Interviewer: The target is isopentenyldiphosphate isomerase from Actinomycetes: MGELVERVDEQDHVVAVVDRGEAIRERWMHRVATIVCRDGDGRILVHRRPDDVSRFPGQFNWMLGGAVDVGESYEEAAVRELAEELGVHADPRFVLKFLCDGVISPYWLGLHEVVITVPVQPDPKEVAWFDWLTEPELEEIVRRSEFVPDAREAFDRYRALGAPSHPFG

The starting minibinder has 71 residues: SLERLRRIARDEFPDAWPRLRAEAEAAGARPGFSPEEALEAKRVSVFRNAVRLYRERGRTKEARALLRGYR

Here is the predicted structure of the unmutated complex.
Amino acid sequence: MGELVERVDEQDHVVAVVDRGEAIRERWMHRVATIVCRDGDGRILVHRRPDDVSRFPGQFNWMLGGAVDVGESYEEAAVRELAEELGVHADPRFVLKFLCDGVISPYWLGLHEVVITVPVQPDPKEVAWFDWLTEPELEEIVRRSEFVPDAREAFDRYRALGAPSHPFG
Amino acid sequence: SLERLRRIARDEFPDAWPRLRAEAEAAGARPGFSPEEALEAKRVSVFRNAVRLYRERGRTKEARALLRGYR
Repeated sequence: MGELVERVDEQDHVVAVVDRGEAIRERWMHRVATIVCRDGDGRILVHRRPDDVSRFPGQFNWMLGGAVDVGESYEEAAVRELAEELGVHADPRFVLKFLCDGVISPYWLGLHEVVITVPVQPDPKEVAWFDWLTEPELEEIVRRSEFVPDAREAFDRYRALGAPSHPFG
Repeated sequence: SLERLRRIARDEFPDAWPRLRAEAEAAGARPGFSPEEALEAKRVSVFRNAVRLYRERGRTKEARALLRGYR
């Protein structure tokens, strides 16, 4: 028996616990937690996926993340994924959640943010390359075809939250 | 089964059981559910919360055992 995940509806309510392979094959909605990692200067960790992965090989992403486990909150999954992928133990802060149509299947994406002031230890099975980019540098690469499409959608939504909309308090 | 999951949750987490029971009843009360769908929603609610509580309380092996026994 494969790993179990929580199937969710269009309001992000859990409706079933199902096999992960079946959820992917049937295109059932599930939950994904992501993390935007910043350094002390506000630069963002941007990474490239290994060339030998099945999905989005060699493509850039500005977020880390993975599927939320059964009984896990988005925040708990973000903590776990950060430890697994970067070797960092911290408490990412929730920023936004949206239903992502996804290239493969629709899923709920819970985006979190964290400031990292310690050296990272990226897992080479998940990270082939990384660098800390300024937002203008990231902006340059976001529109290139080598960037994960779902991550581009998340970036647009993230930017919309941070944009100044009123010059007075 | 739902009754077995309820007994596990009540016996293992008596402090949380009233909340878990209320959440399960709410999950099963969603509009448009058949009786079978309502029962499954209640079962899923108790199951996922039991897994969560085992993990929160550092009982990771029990959480894994519960997951392995799920059908």

Where do they meet?

Designer: The site spans the target's strand residues Leu4, Glu6 and Val15 to Val17, with loops around His13 and Val70. It is largely hydrophobic, with charged groups nearby. The binder covers it with helix 3, helped by helix 4 and loops. Every structure and effect here is a prediction, and none comes from measurement.

Interviewer: With that design as the template, what does Arg30Trp do?

Designer: The mutant is predicted to bind much more weakly. This loop arginine lies against target His13 and hydrogen bonds to the Val14 backbone. Tryptophan probably cannot reproduce that flexible polar reach, and no reliable binding mode emerges.

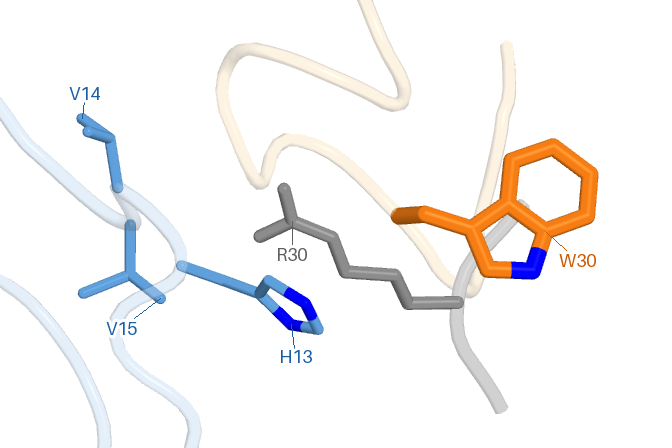
Arg30Trp overlaid on the template pose, with the old side chain gray, the new one orange, and target His13, Val14 and Val15 blue. These views use one predicted model apiece and draw its polar contacts as dashes; the text goes by what most predictions agree on, which may be fewer bonds.

Interviewer: And Val51Lys?

Designer: Predicted binding is greatly reduced. Val51, on helix 3, rests against target Val70. The mutant's placement is uncertain, but a charge beside that nonpolar side chain is plausibly costly.

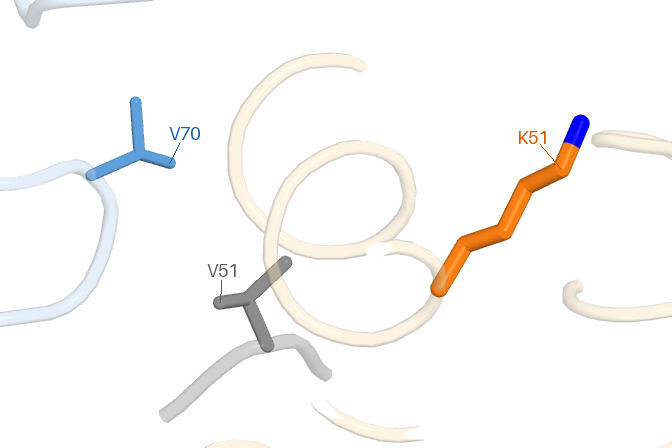
Val51Lys overlaid on the template pose beside target Val70.

Interviewer: What about Arg48Leu with Arg55Met?

Designer: That pair is predicted to bind more weakly. From helix 3, Arg48 touches target Val14 and forms a salt bridge with Glu6, while Arg55 hydrogen bonds to the target's Val70 backbone. Neither nonpolar replacement can make those polar links, and the mutant has no dependable pose.

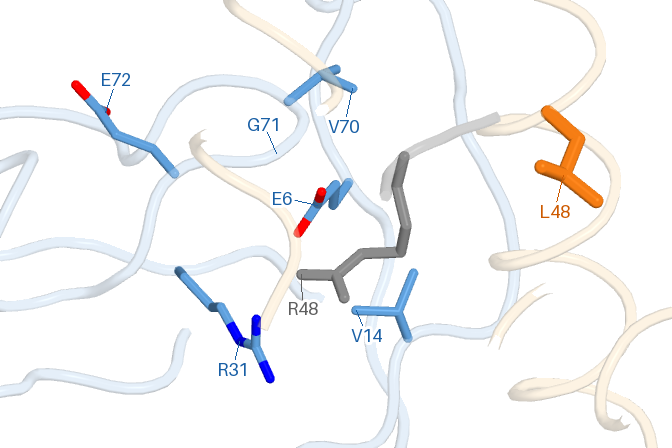
Arg48Leu overlaid on the template pose near target Glu6, Val14 and Arg31.

Interviewer: Phe47Ala with Leu67Asp?

Designer: Predicted binding falls sharply. Phe47 on helix 3 covers target Val17 and Val70, and Leu67 on helix 4 also meets Val70. Shrinking one and charging the other likely dismantles a hydrophobic patch, though the resulting complex is too uncertain to inspect.

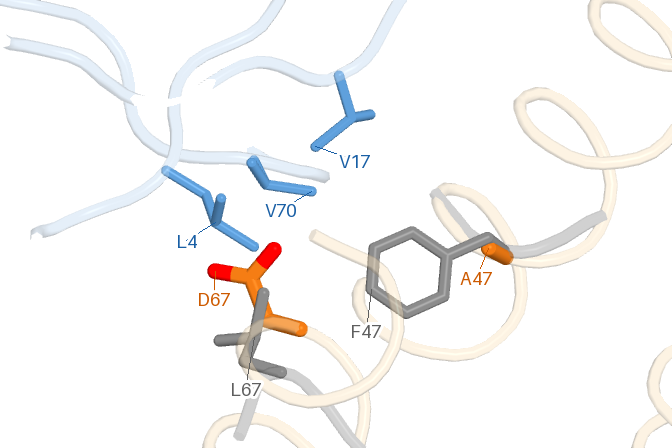
Phe47Ala and Leu67Asp overlaid on the template pose by target Leu4, Val17 and Val70.

Interviewer: Val44Ala with Tyr70Trp?

Designer: This mutant is predicted to bind much more tightly, and becomes the template. Ala44 on helix 3 keeps valine's contact with target Ala16. In the terminal loop, Trp70 keeps tyrosine's contacts with target Leu4 and Val17 and adds a hydrogen bond to the Val17 backbone. Binder Ala41 also gains contact with target Val15. The smaller alanine may let the helix settle closer, but either substitution could drive the gain.

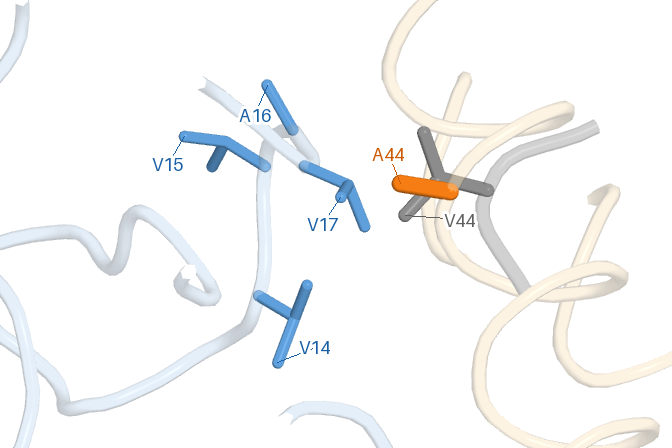
Val44Ala with target Val14 through Val17.

Interviewer: What happens with Phe47Leu?

Designer: Predicted binding is improved, so Leu47 joins the template. Leucine retains contact with target Val17 but gives up Val70. Losing a contact does not explain a gain; perhaps the smaller hydrophobic side chain fits more easily.

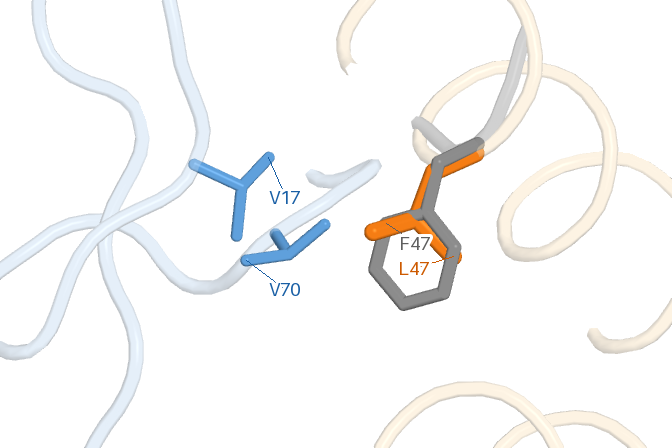
Phe47Leu beside target Val17 and Val70.

Interviewer: Glu37Thr with Glu40Ile?

Designer: The mutant is predicted to bind far more weakly. These helix 3 glutamates only graze the target, both at Val15 and Glu40 also at Ala16. Their replacement leaves no convincing pose, which such light contacts do not explain.

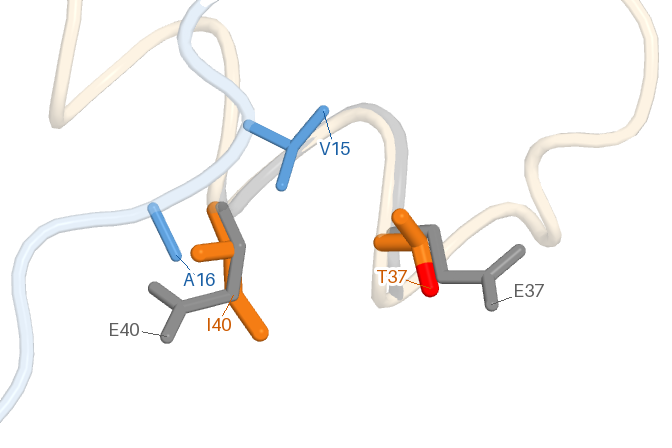
Glu37Thr and Glu40Ile overlaid on the template pose near target Val15 and Ala16.

Interviewer: Phe33Tyr with Leu67Phe?

Designer: Predicted binding is greatly reduced. The binder's loop residue Phe33 sits against target Val15, whereas tyrosine only brushes Val15 and Asp9. Phe67 keeps leucine's contacts with target Leu4 and Val70, but the binder shifts. Added bulk at either position may disturb the fit.

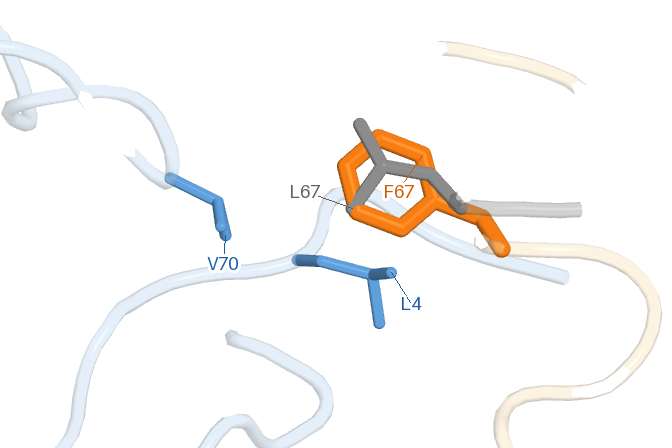
Leu67Phe beside target Leu4 and Val70.

Interviewer: How about Arg48Gln with Trp70Leu?

Designer: It is predicted to bind much more weakly. Gln48 still touches target Val14 but loses the Glu6 salt bridge, and Leu70 loses the aromatic ring's hold on target Leu4 and Val17. Both losses probably contribute.

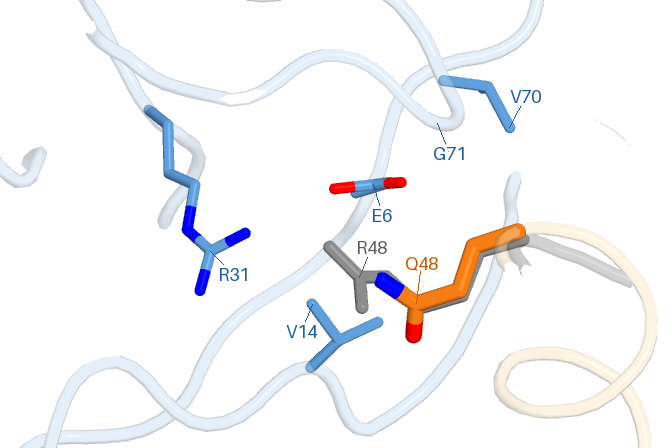
Arg48Gln with target Glu6, Val14 and Arg31.

Interviewer: Arg55Thr?

Designer: Predicted binding drops steeply. Threonine is presumably too short to replace arginine's hydrogen bond to the target's Val70 backbone, and the binder can no longer be placed reliably.

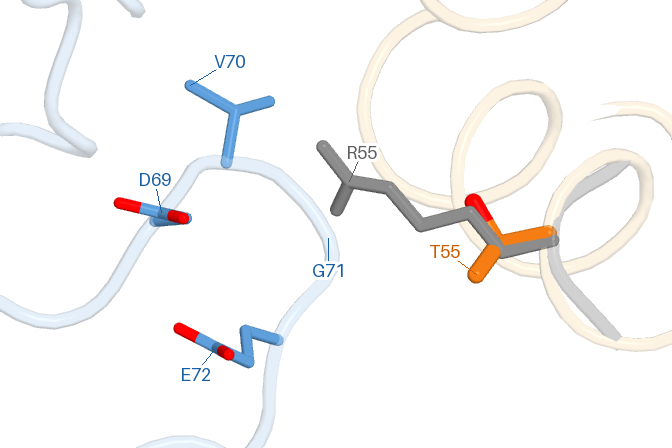
Arg55Thr overlaid on the template pose beside target Asp69 through Glu72.

Interviewer: Arg48Lys with Arg55Met?

Designer: This pair is predicted to bind far more weakly, with no settled pose. Lysine keeps a positive charge for target Glu6, but methionine cannot donate a hydrogen bond to the target's Val70 backbone. Preserving charge at binder position 48 is not enough in this combination.

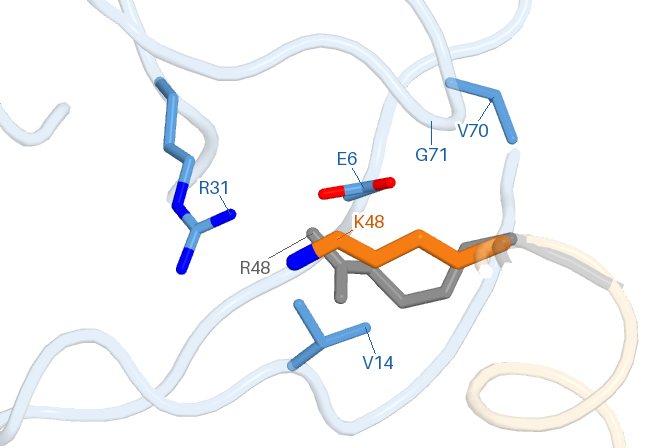
Arg48Lys overlaid on the template pose near target Glu6, Val14 and Arg31.

Interviewer: What does Arg30Val do?

Designer: Predicted binding is reduced. In this template, Arg30 touches target His13 and forms a salt bridge with Asp9, while the short, uncharged valine makes no lasting contact. A new salt bridge between binder Arg71 and target Asp19 apparently does not compensate.

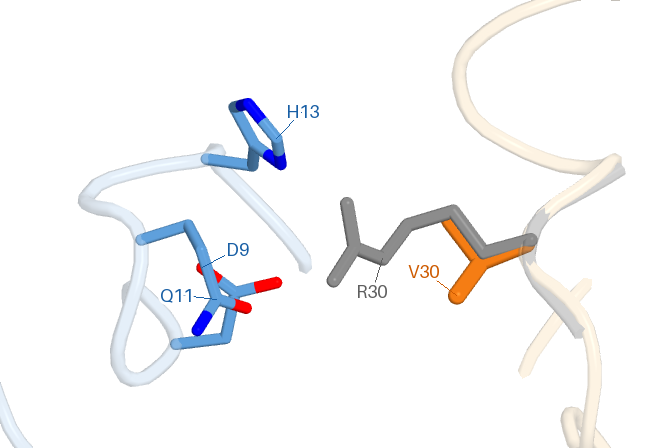
Arg30Val with target Asp9, Gln11 and His13.

Interviewer: And Arg48Gln alone?

Designer: It is predicted to bind more weakly. Glutamine touches target Glu6 but loses the salt bridge and the Val14 contact. Arginine therefore seems worth keeping, even though it lies near the target's positively charged Arg31.

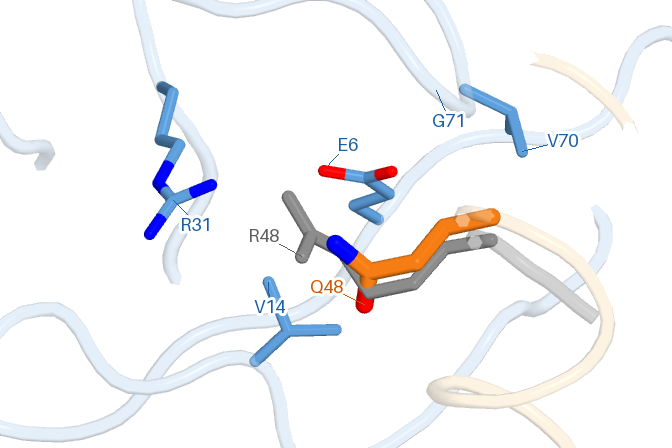
Arg48Gln near target Glu6, Val14 and Arg31.

Interviewer: Ala26Glu with Trp70Tyr?

Designer: Predicted binding is improved, and both substitutions enter the template. Binder position 26, on helix 2, has no persistent target contact before or after. The restored Tyr70 meets target Leu4 and Val17 as tryptophan does, and tryptophan's backbone hydrogen bond is already absent in the preceding template. The contacts do not explain the gain, and neither substitution can be credited alone.

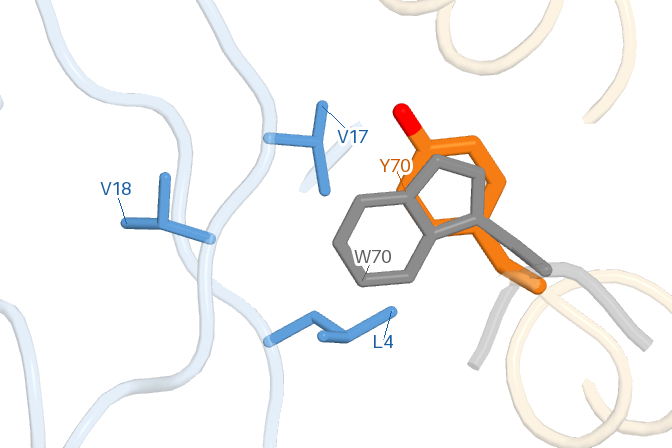
Trp70Tyr beside target Leu4, Val17 and Val18.

Interviewer: Arg48Asn with Arg55Lys?

Designer: The mutant is predicted to bind much more weakly. Asn48 hydrogen bonds to target Glu6 but loses the salt bridge and the Val14 contact. Lys55 only skims target Asp69 and Val70, without the backbone hydrogen bond. Binder Leu47 and Val51 gain packing against target Val70 and Gly71, respectively, but that seems a poor trade for the arginines' reach and bonding.

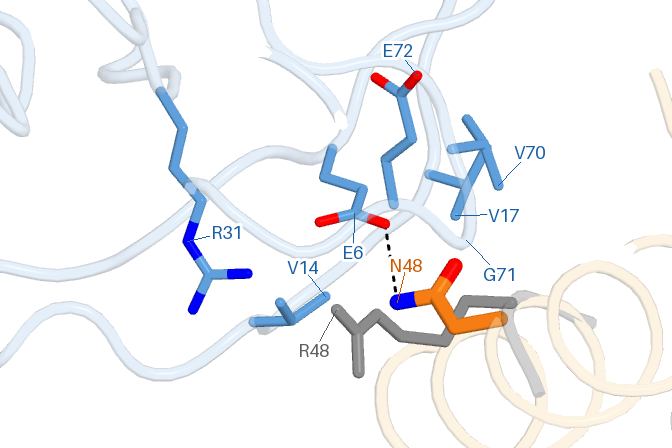
Arg48Asn with target residues including Glu6, Val14 and Arg31.

Interviewer: Ala29Ser?

Designer: Predicted binding is essentially unchanged, and the template keeps alanine. Neither side chain at this helix 2 position consistently touches the target, which fits a neutral result.

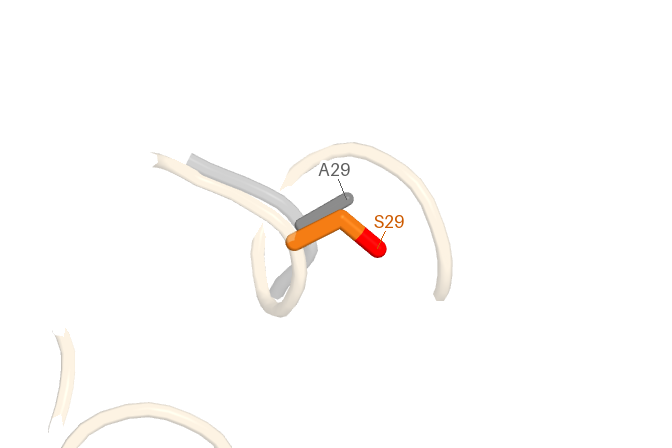
Ala29Ser, with no target residue close enough to draw.

Interviewer: Val51Ile with Arg52Thr?

Designer: Predicted binding is greatly reduced. In the template's helix 3, Val51 lightly touches target Val70 and Gly71, and Arg52 grazes Gly71. Ile51 now presses against target Val70, and Thr52 hydrogen bonds to the Gly71 backbone. These closer contacts leave the loss unexplained, although removing a positive charge near an acidic stretch of the target might matter.

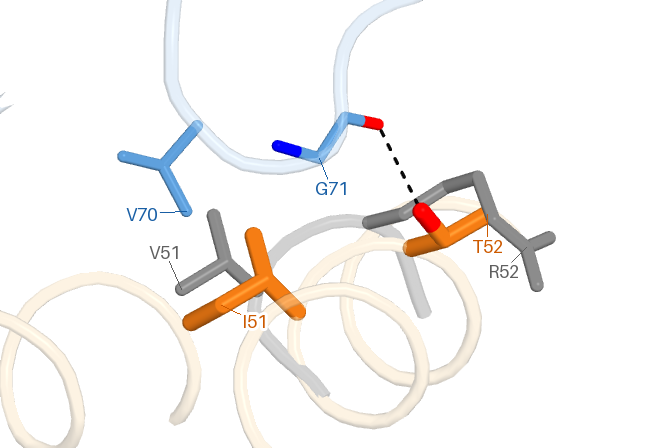
Val51Ile and Arg52Thr beside target Val70 and Gly71.

Interviewer: Which design is best overall?

Designer: The one carrying Ala26Glu, Val44Ala and Phe47Leu, with Tyr70 as at the start. It is predicted to bind much more tightly than the starting design, with a confidently modelled interface: SLERLRRIARDEFPDAWPRLRAEAEEAGARPGFSPEEALEAKRASVLRNAVRLYRERGRTKEARALLRGYR

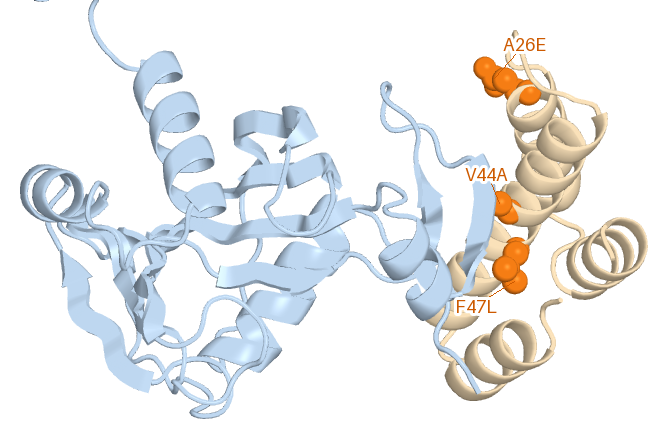
The whole final complex, with the target pale blue, the binder pale orange, and Ala26Glu, Val44Ala and Phe47Leu as orange spheres.

Interviewer: What does this target want from a binder?

Designer: The predictions favor closely fitted hydrophobic cover. On the binder, that means Phe33 and Ala41 against target Val15, a small Ala44 against target Ala16, Leu47 against target Val17, Leu67 against target Leu4 and Val70, and an aromatic residue at position 70 over target Leu4 and Val17.

Around that patch, they favor the long polar reach of binder arginines: Arg30 to target His13 and the Val14 backbone, Arg48 to target Glu6, and Arg55 to the target's Val70 backbone. Each has a single substitution that reduces predicted binding.

They argue against replacing those arginines or placing lysine at binder position 51. Less directly, because the evidence comes from pairs, they discourage stripping or charging the patch at 47 and 67, enlarging 33 and 67, and replacing Glu37 and Glu40 or Val51 and Arg52 together.